The target is a response regulator transcription factor from an unclassified Phenylobacterium.

Target sequence: MSNPRPSRPTVIVVDDDDGLRTALRYSLEIEGFNVVTCASGESLLKLALPQTSACLVVDQVLPGISGIDALEVLRERQVDLPAIVITSSPDARLRARTRLADAYLIEKPLLNDLLTRAIRSLLFPSGGPARASANA

Starting binder sequence: MSIEEAIRRFEKKSAEEQKREIKALAKYLDYVRAAGGGSSSRQVRVARELLKSFSKIYLERYQ

A model of the two together, with the target as the first chain:
């Protein structure tokens, strides 16, 4: 072992659309993340998830259980990983459920690098000089 | 992972997997174009660059 290797955070992408899943896998791997992909919510629920340094990116419209359904099950299991739900058609009910599940909601199409910035913000919360523990 | 490393991994895939990935990237780019035209997102730029490279590799394999 020459040098301690930096830990690469993991992004778990759940989307049944091969196009978006493939594009996200490549772009996020190039941005320096480890990427795990699933095509369904059921597959996500069977996955051995990292406990830290990971972020969930879950499409709302999936075959079988929806993205928010899967996320709610994970929260019941005490999986507290940062999470982003992506959707083409957000509505008030989905916004409320996503907030209660302690997750972000991002509307498709994914423009202006919003998804990547959200992932980095969730995985690397720098907070700057106003850190809560530093409490003036 | 670099784009060069992604290309190297693609070169090792079967013809069926290569075709599937090219089709997936093309479908994604068609969707993005239909949804709003050009895009500045990194996901779109990477997908476009990879589709170009992957398509070239695949066509050369058929020669």
């Amino acid at each position: 072992m020459s040098n301690p290797r930096p830990s690469r955070p993991t992004v778990i992408v759940v989307d049944d659309d091969d196009g978006l899943r493939t594009a996200l896998r490549y772009s996020l791997e190039i941005e320096g993340f480890n990427v795990v992909t699933c095509a369904s919510g059921e597959s996500l629920l069977k996955l051995a998830l990292p406990q830290t340094s990971a972020c969930l990116v879950v499409d709302q419209v999936l075959p079988g259980i929806s993205g928010i359904d899967a996320l709610e099950v994970l929260r019941e299991r005490q999986v507290d990983l940062p999470a982003i739900v992506i959707t083409s058609s957000p509505d008030a009910r989905l916004r409320a459920r996503t907030r209660l599940a302690d997750a972000y909601l991002i509307e498709k199409p994914l423009l202006n690098d919003l998804l990547t910035r959200a992932i980095r913000s969730l995985l690397f919360p720098s907070g700057g000089p106003a850190r809560a523990s530093a409490n003036a | 992972m670099s784009i060069e490393e992604a290309i190297r991994r693609f070169e090792k895939k079967s013809a069926e997997e290569q075709k599937r990935e090219i089709k997936a990237l093309a479908k994604y780019l068609d969707y993005v174009r239909a949804a709003g035209g050009g895009s500045s997102s990194r996901q779109v730029r990477v997908a476009r660059e990879l589709l170009k490279s992957f398509s070239k590799i695949y066509l050369e394999r058929y020669q």

All structures and outcomes described here are computed predictions, and none comes from experiment.

The first candidate, M1→I + R20→S + R42→W, is disfavored by the calculation relative to the starting binder, which remains the template (the best design so far). In the template, M1 lies against target E29, R20 forms a salt bridge with target D18, and R42 forms one with target E31. Neither serine nor tryptophan can supply these charge pairs. The candidate has no reliable placement on the target, and the effects of its substitutions cannot be separated.

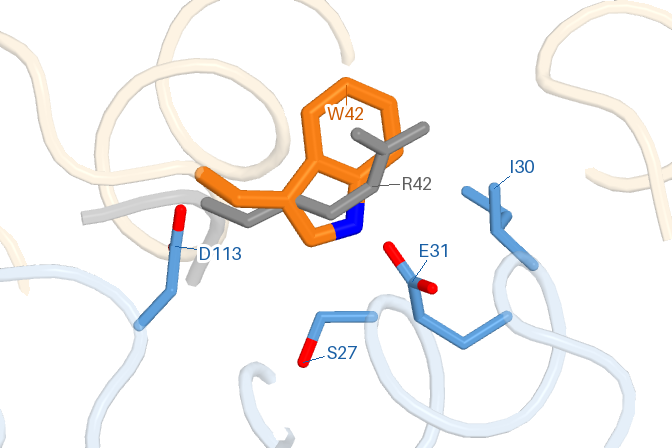
R42→W near target S27, I30, E31 and D113, with the old side chain in gray, the new one in orange and target residues in blue. Here and below, any dashes link polar atoms that lie close in one sampled model; the text goes by what most predictions agree on, which may be fewer bonds.

With R20→E + L25→V + R45→K, predicted affinity decreases and the binding mode becomes uncertain. Glutamate puts a negative charge where arginine paired with target D18, and valine shortens a helix 2 side chain that rested on target T22 and A23. Either could contribute, whereas R45 had no consistent contact to lose.

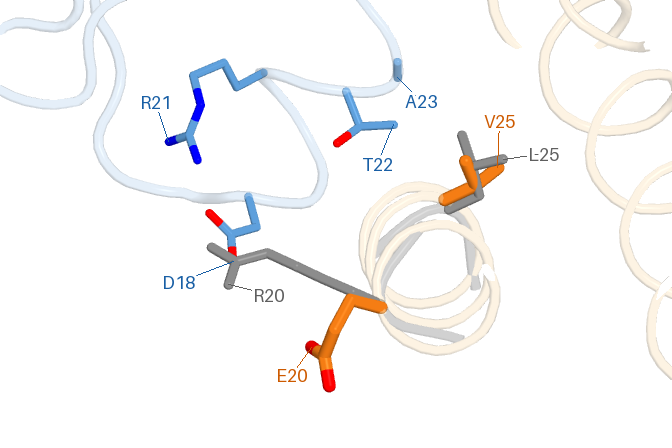
R20→E + L25→V, overlaid on the template's pose, with target D18, R21, T22 and A23.

F54→Y makes the binder less likely to bind, by the model. F54, in helix 3, sits against target Y26. The substitution adds only a hydroxyl, yet the complex is no longer predicted with confidence, suggesting that this spot has little room for an extra polar group.

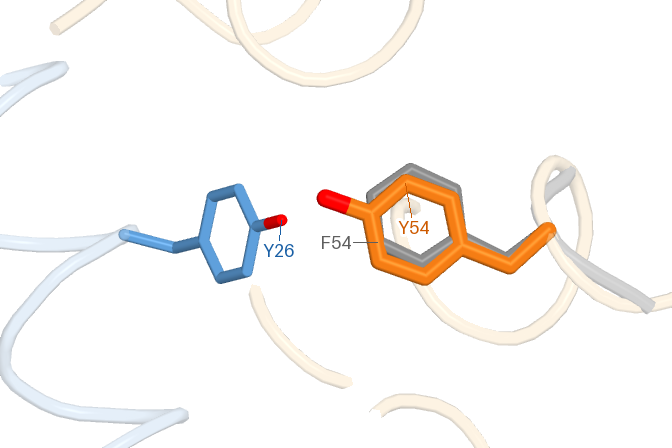
F54→Y beside target Y26, superposed on the template's pose.

S2→T is favored by the calculation and becomes the template. Serine in this N-terminal loop had no persistent contact, while threonine grazes target I30. Binder M1 also gains contact with target Y26, and R42 loses its packing against target E31. The added methyl may help settle the N terminus, although such small changes explain the gain only weakly.

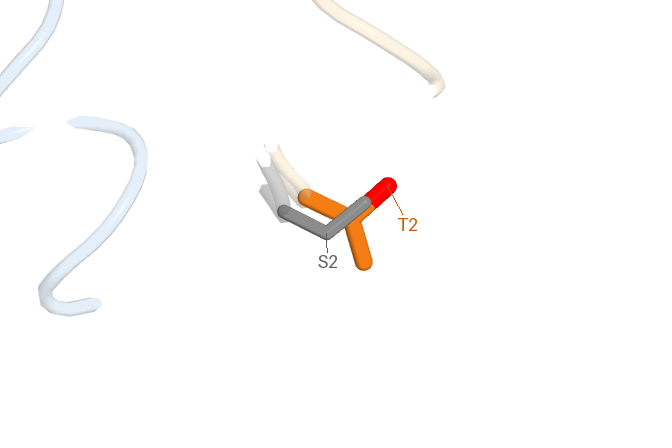
S2→T, with no target residue near enough to be drawn.

Predicted affinity decreases with Y31→S. The helix 2 tyrosine lay against target P109, and the candidate cannot be placed reliably. Serine is probably too short to offer the target any replacement interaction from this position.

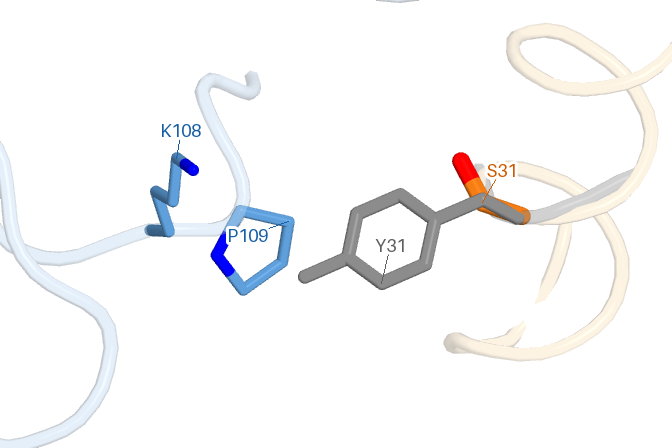
Y31→S on the template's pose, with target K108 and P109.

A6→E + R9→K + R20→D + V32→I is strongly disfavored by the calculation, and no clear binding mode emerges. Glutamate introduces charge where the small A6 met target Y26, and aspartate at 20 would face the like charge of target D18. Lysine keeps the positive charge with which R9 paired with target E29, while isoleucine enlarges a residue that just reached target L111. The first two substitutions are plausible liabilities, but neither is tested alone.

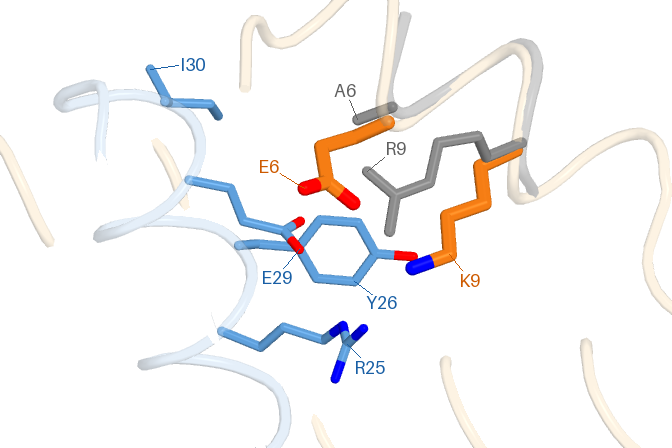
R9→K + A6→E, laid over the template's pose, with target R25, Y26, E29 and I30.

V32→F is much less likely to bind, by the model. Valine makes only glancing contact with target L111, and a larger hydrophobic group might be expected to extend it. Instead the predicted complex becomes unreliable, perhaps because the ring does not fit between helix 2 and this target loop.

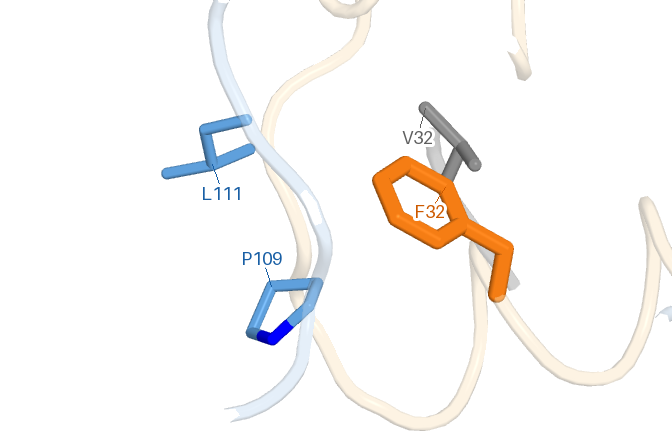
V32→F near target P109 and L111.

With M1→G, predicted affinity decreases sharply and the binder's position is left unresolved. Methionine lies across target Y26 and E29, and its backbone hydrogen-bonds to that of E29. Glycine removes the side chain and loosens the backbone, so the result suggests that this terminal residue is a real anchor.

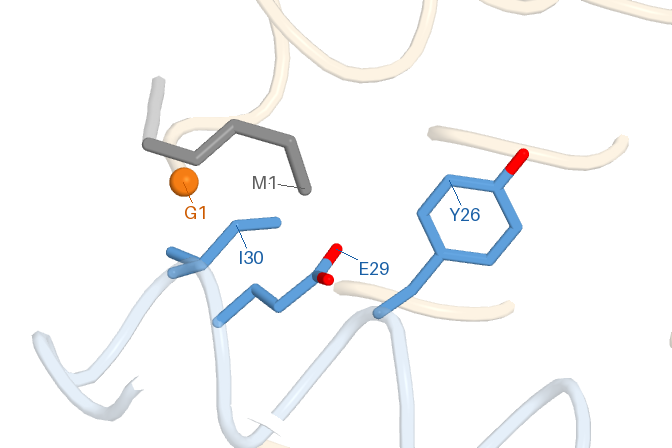
M1→G, overlaid on the template's pose, with target Y26, E29 and I30.

The calculation strongly disfavors R9→E + R20→L + E21→D + A35→D, for which it finds no dependable arrangement. The first two substitutions remove the positive partners of target E29 and D18. Aspartate at 21 shortens the side chain that hydrogen-bonded to target Y26, and aspartate at 35 brings charge to a nonpolar contact with target P109. Any of these could be responsible.

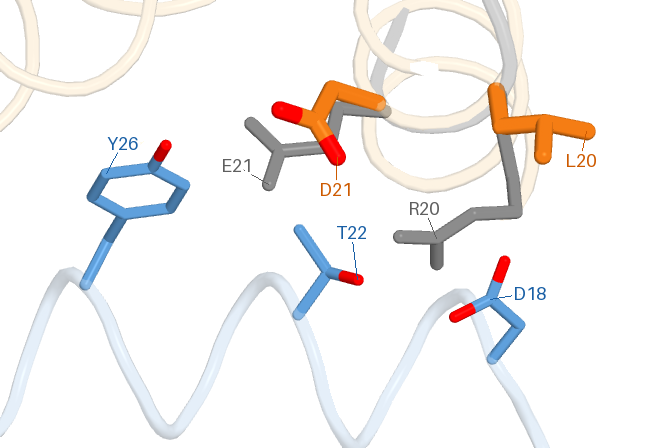
E21→D + R20→L on the template's pose, with target D18, T22 and Y26.

Q43→Y increases predicted affinity substantially and is carried forward. In the template, this helix 3 glutamine rests only against target S27. Tyrosine keeps that contact, reaches target L24, L110 and L115, and hydrogen-bonds to both the backbone and side chain of target T116. Binder R42 also regains its packing against target E31. Tyrosine appears well suited to this site, offering a ring to the leucines and a hydroxyl to the polar groups beside them.

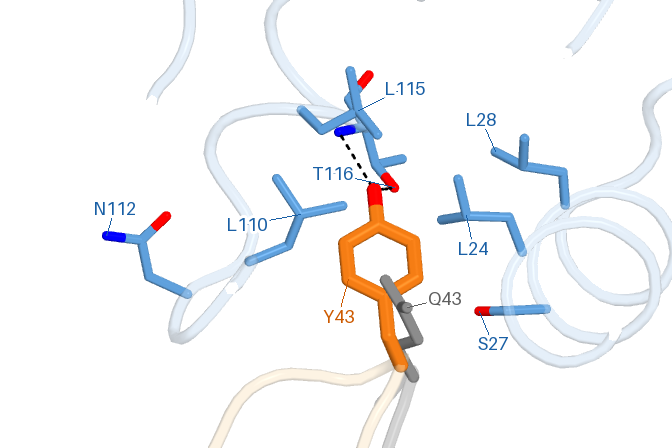
Q43→Y among target L24, S27, L28, L110, N112, L115 and T116.

K23→E + R42→T + A47→S is more likely to bind, by the model, and becomes the template. Threonine gives up the salt bridge and packing that R42 made with target E31, but retains its backbone hydrogen bond to target D113 and adds a side-chain bond to the same residue. The E31 pairing is thus dispensable here. S47 newly brushes target A23, and position 23 of the binder stays clear of the target. The D113 bond is a plausible source of the gain, but it is not isolated.

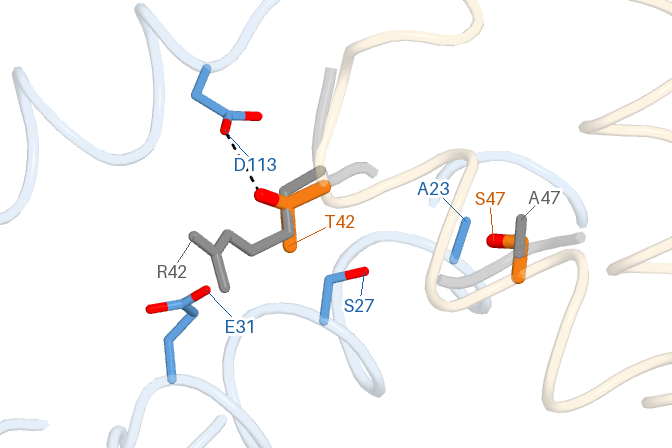
R42→T + A47→S with target A23, S27, E31 and D113.

Predicted affinity increases with A15→E + Y31→Q + V44→A + L59→I, and all four substitutions enter the template. Of these positions, only 31 engages the target, exchanging tyrosine's contact with target P109 for a hydrogen bond to target D17. Binder V46 meanwhile loses its packing against target I30. Position 31 evidently need not be aromatic, and glutamine may succeed by reaching a partner that serine cannot. The other substitutions could also contribute, for example through helix stability.

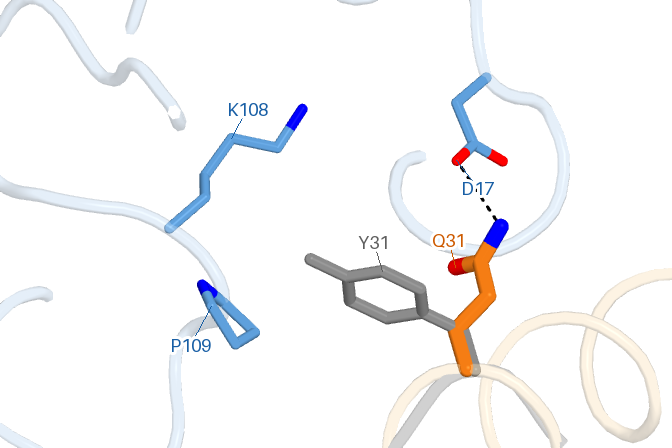
Y31→Q with target D17, K108 and P109.

E21→M + V32→F + S41→H is far less likely to bind, by the model, and yields no trustworthy complex. Methionine cannot reproduce the salt bridge from E21 to target R25 or its hydrogen bond to target Y26. Histidine adds bulk where the loop residue S41 fits against target L111 and N112. Because V32→F was strongly disfavored by itself, the cost of the other two is unclear.

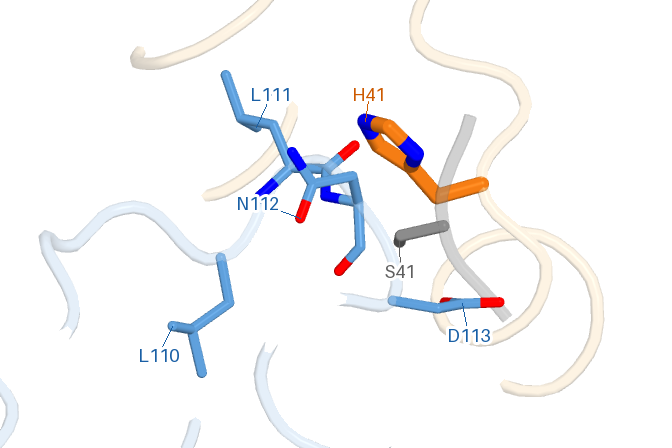
S41→H, superposed on the template's pose, with target L110, L111, N112 and D113.

L25→F leaves predicted affinity essentially unchanged, and the template keeps leucine. Both residues contact target T22, but phenylalanine trades target A23 for Y26. The position seems to accept either large hydrophobic side chain, with one contact offsetting the other.

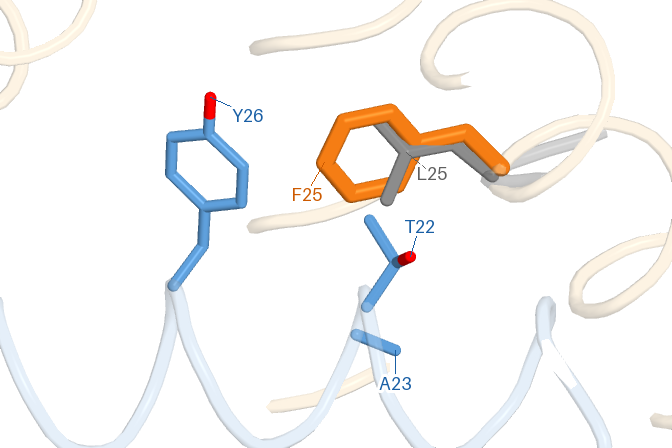
L25→F with target T22, A23 and Y26.

For E21→V + T42→S + A44→R, predicted affinity decreases greatly and the binding geometry is uncertain. Valine removes the polar links from E21 to target R25 and Y26. Serine preserves the hydroxyl that T42 presents to target D113, and arginine adds a long, charged side chain at a position with no regular target contact. Loss of E21 is a reasonable suspect, though the other substitutions cannot be excluded.

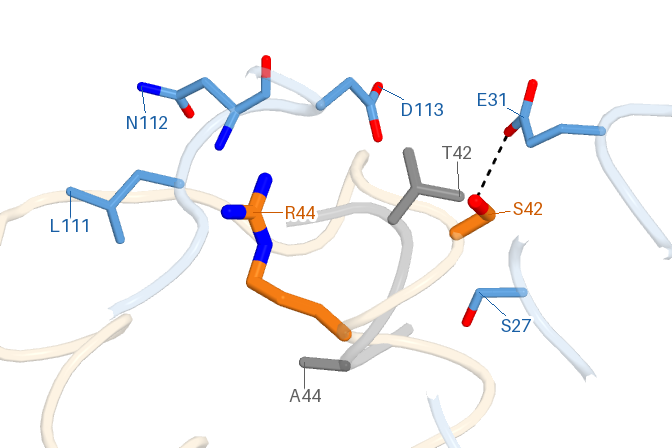
T42→S + A44→R with target S27, E31, L111, N112 and D113.

F10→Y is neither favored nor disfavored by the calculation and is not retained. Neither ring makes lasting contact with the target from this helix 1 position, which may be why the hydroxyl is tolerated. Binder L25 loses its contact with target A23 at no evident cost.

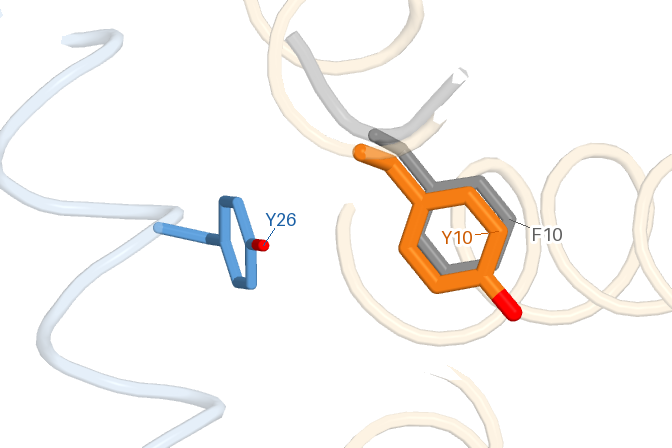
F10→Y with target Y26.

G37→S + T42→S + Y43→S + V46→I is disfavored by the calculation. S37 gains contact with target L111, I46 sits more firmly against target S27 and I30 than valine did, and S42 keeps the hydrogen bonds to target D113. S43, however, only skims target A23, L24, S27 and D113, losing tyrosine's contact with L110 and its bonds to T116. Binder I3 and S41 also lose contact with target I30 and N112, respectively. Removal of the tyrosine probably outweighs the gains.

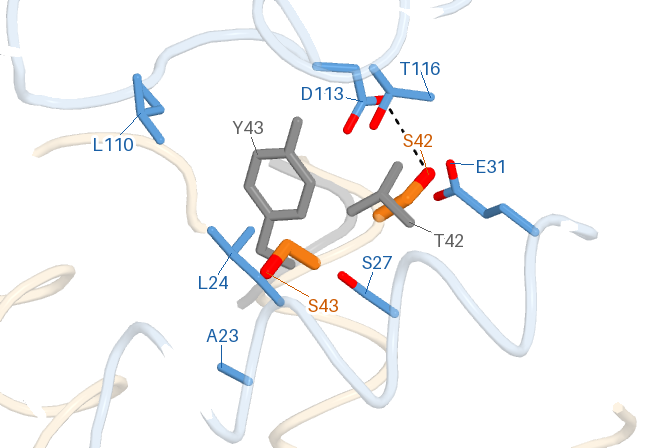
Y43→S + T42→S with target A23, L24, S27, E31, L110, D113 and T116.

K27→R + G37→N + T42→R + Y43→S is much less likely to bind, by the model, and has no well-defined position on the target. Serine again removes the ring at 43, while arginine at 42 replaces the hydroxyl that bonded to target D113. Arginine at 27 keeps the charge with which lysine bridged target D17 and D18, and asparagine replaces a loop glycine that had no stable contact. Weakening the neighboring anchors at 42 and 43 together may account for the large loss.

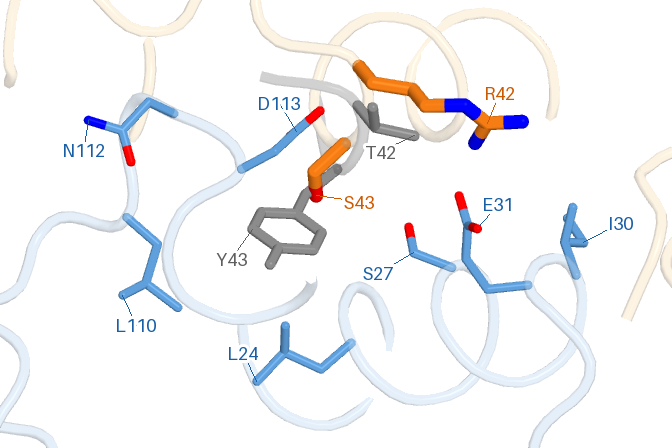
Y43→S + T42→R, laid over the template's pose, with target L24, S27, I30, E31, L110, N112 and D113.

The best design overall carries S2→T + A15→E + K23→E + Y31→Q + R42→T + Q43→Y + V44→A + A47→S + L59→I. Its interface is modelled with confidence, and its predicted affinity is far higher than that of the starting binder.

Final binder sequence: MTIEEAIRRFEKKSEEEQKREIEALAKYLDQVRAAGGGSSSTYARVSRELLKSFSKIYIERYQ

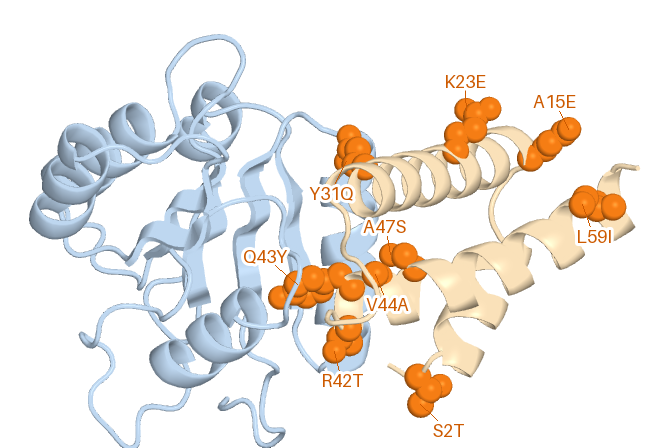
The final complex, with the target in pale blue, the binder in pale orange and side chains that differ from the start as orange spheres.

Against this target, the predictions most clearly favor tyrosine at binder position 43, with its ring among the target's leucines and its hydroxyl near T116. They also favor a largely nonpolar surround for target Y26, formed by binder M1, A6, L50 and F54, of which M1 and F54 are supported by single substitutions. Position 25 accepts leucine or phenylalanine beside target T22. The favored polar contacts are binder T42 with target D113, Q31 with D17, K27 with D17 and D18, and E21 with R25 and Y26, although their support comes only from combined substitutions.

The predictions argue against glycine at binder position 1, serine at 31, phenylalanine at 32 and tyrosine at 54, and probably against a small residue at 43. Every candidate that replaces E21 or R20 is also disfavored, but always alongside other changes, and the salt bridge from R20 to target D18 is not among the final design's contacts.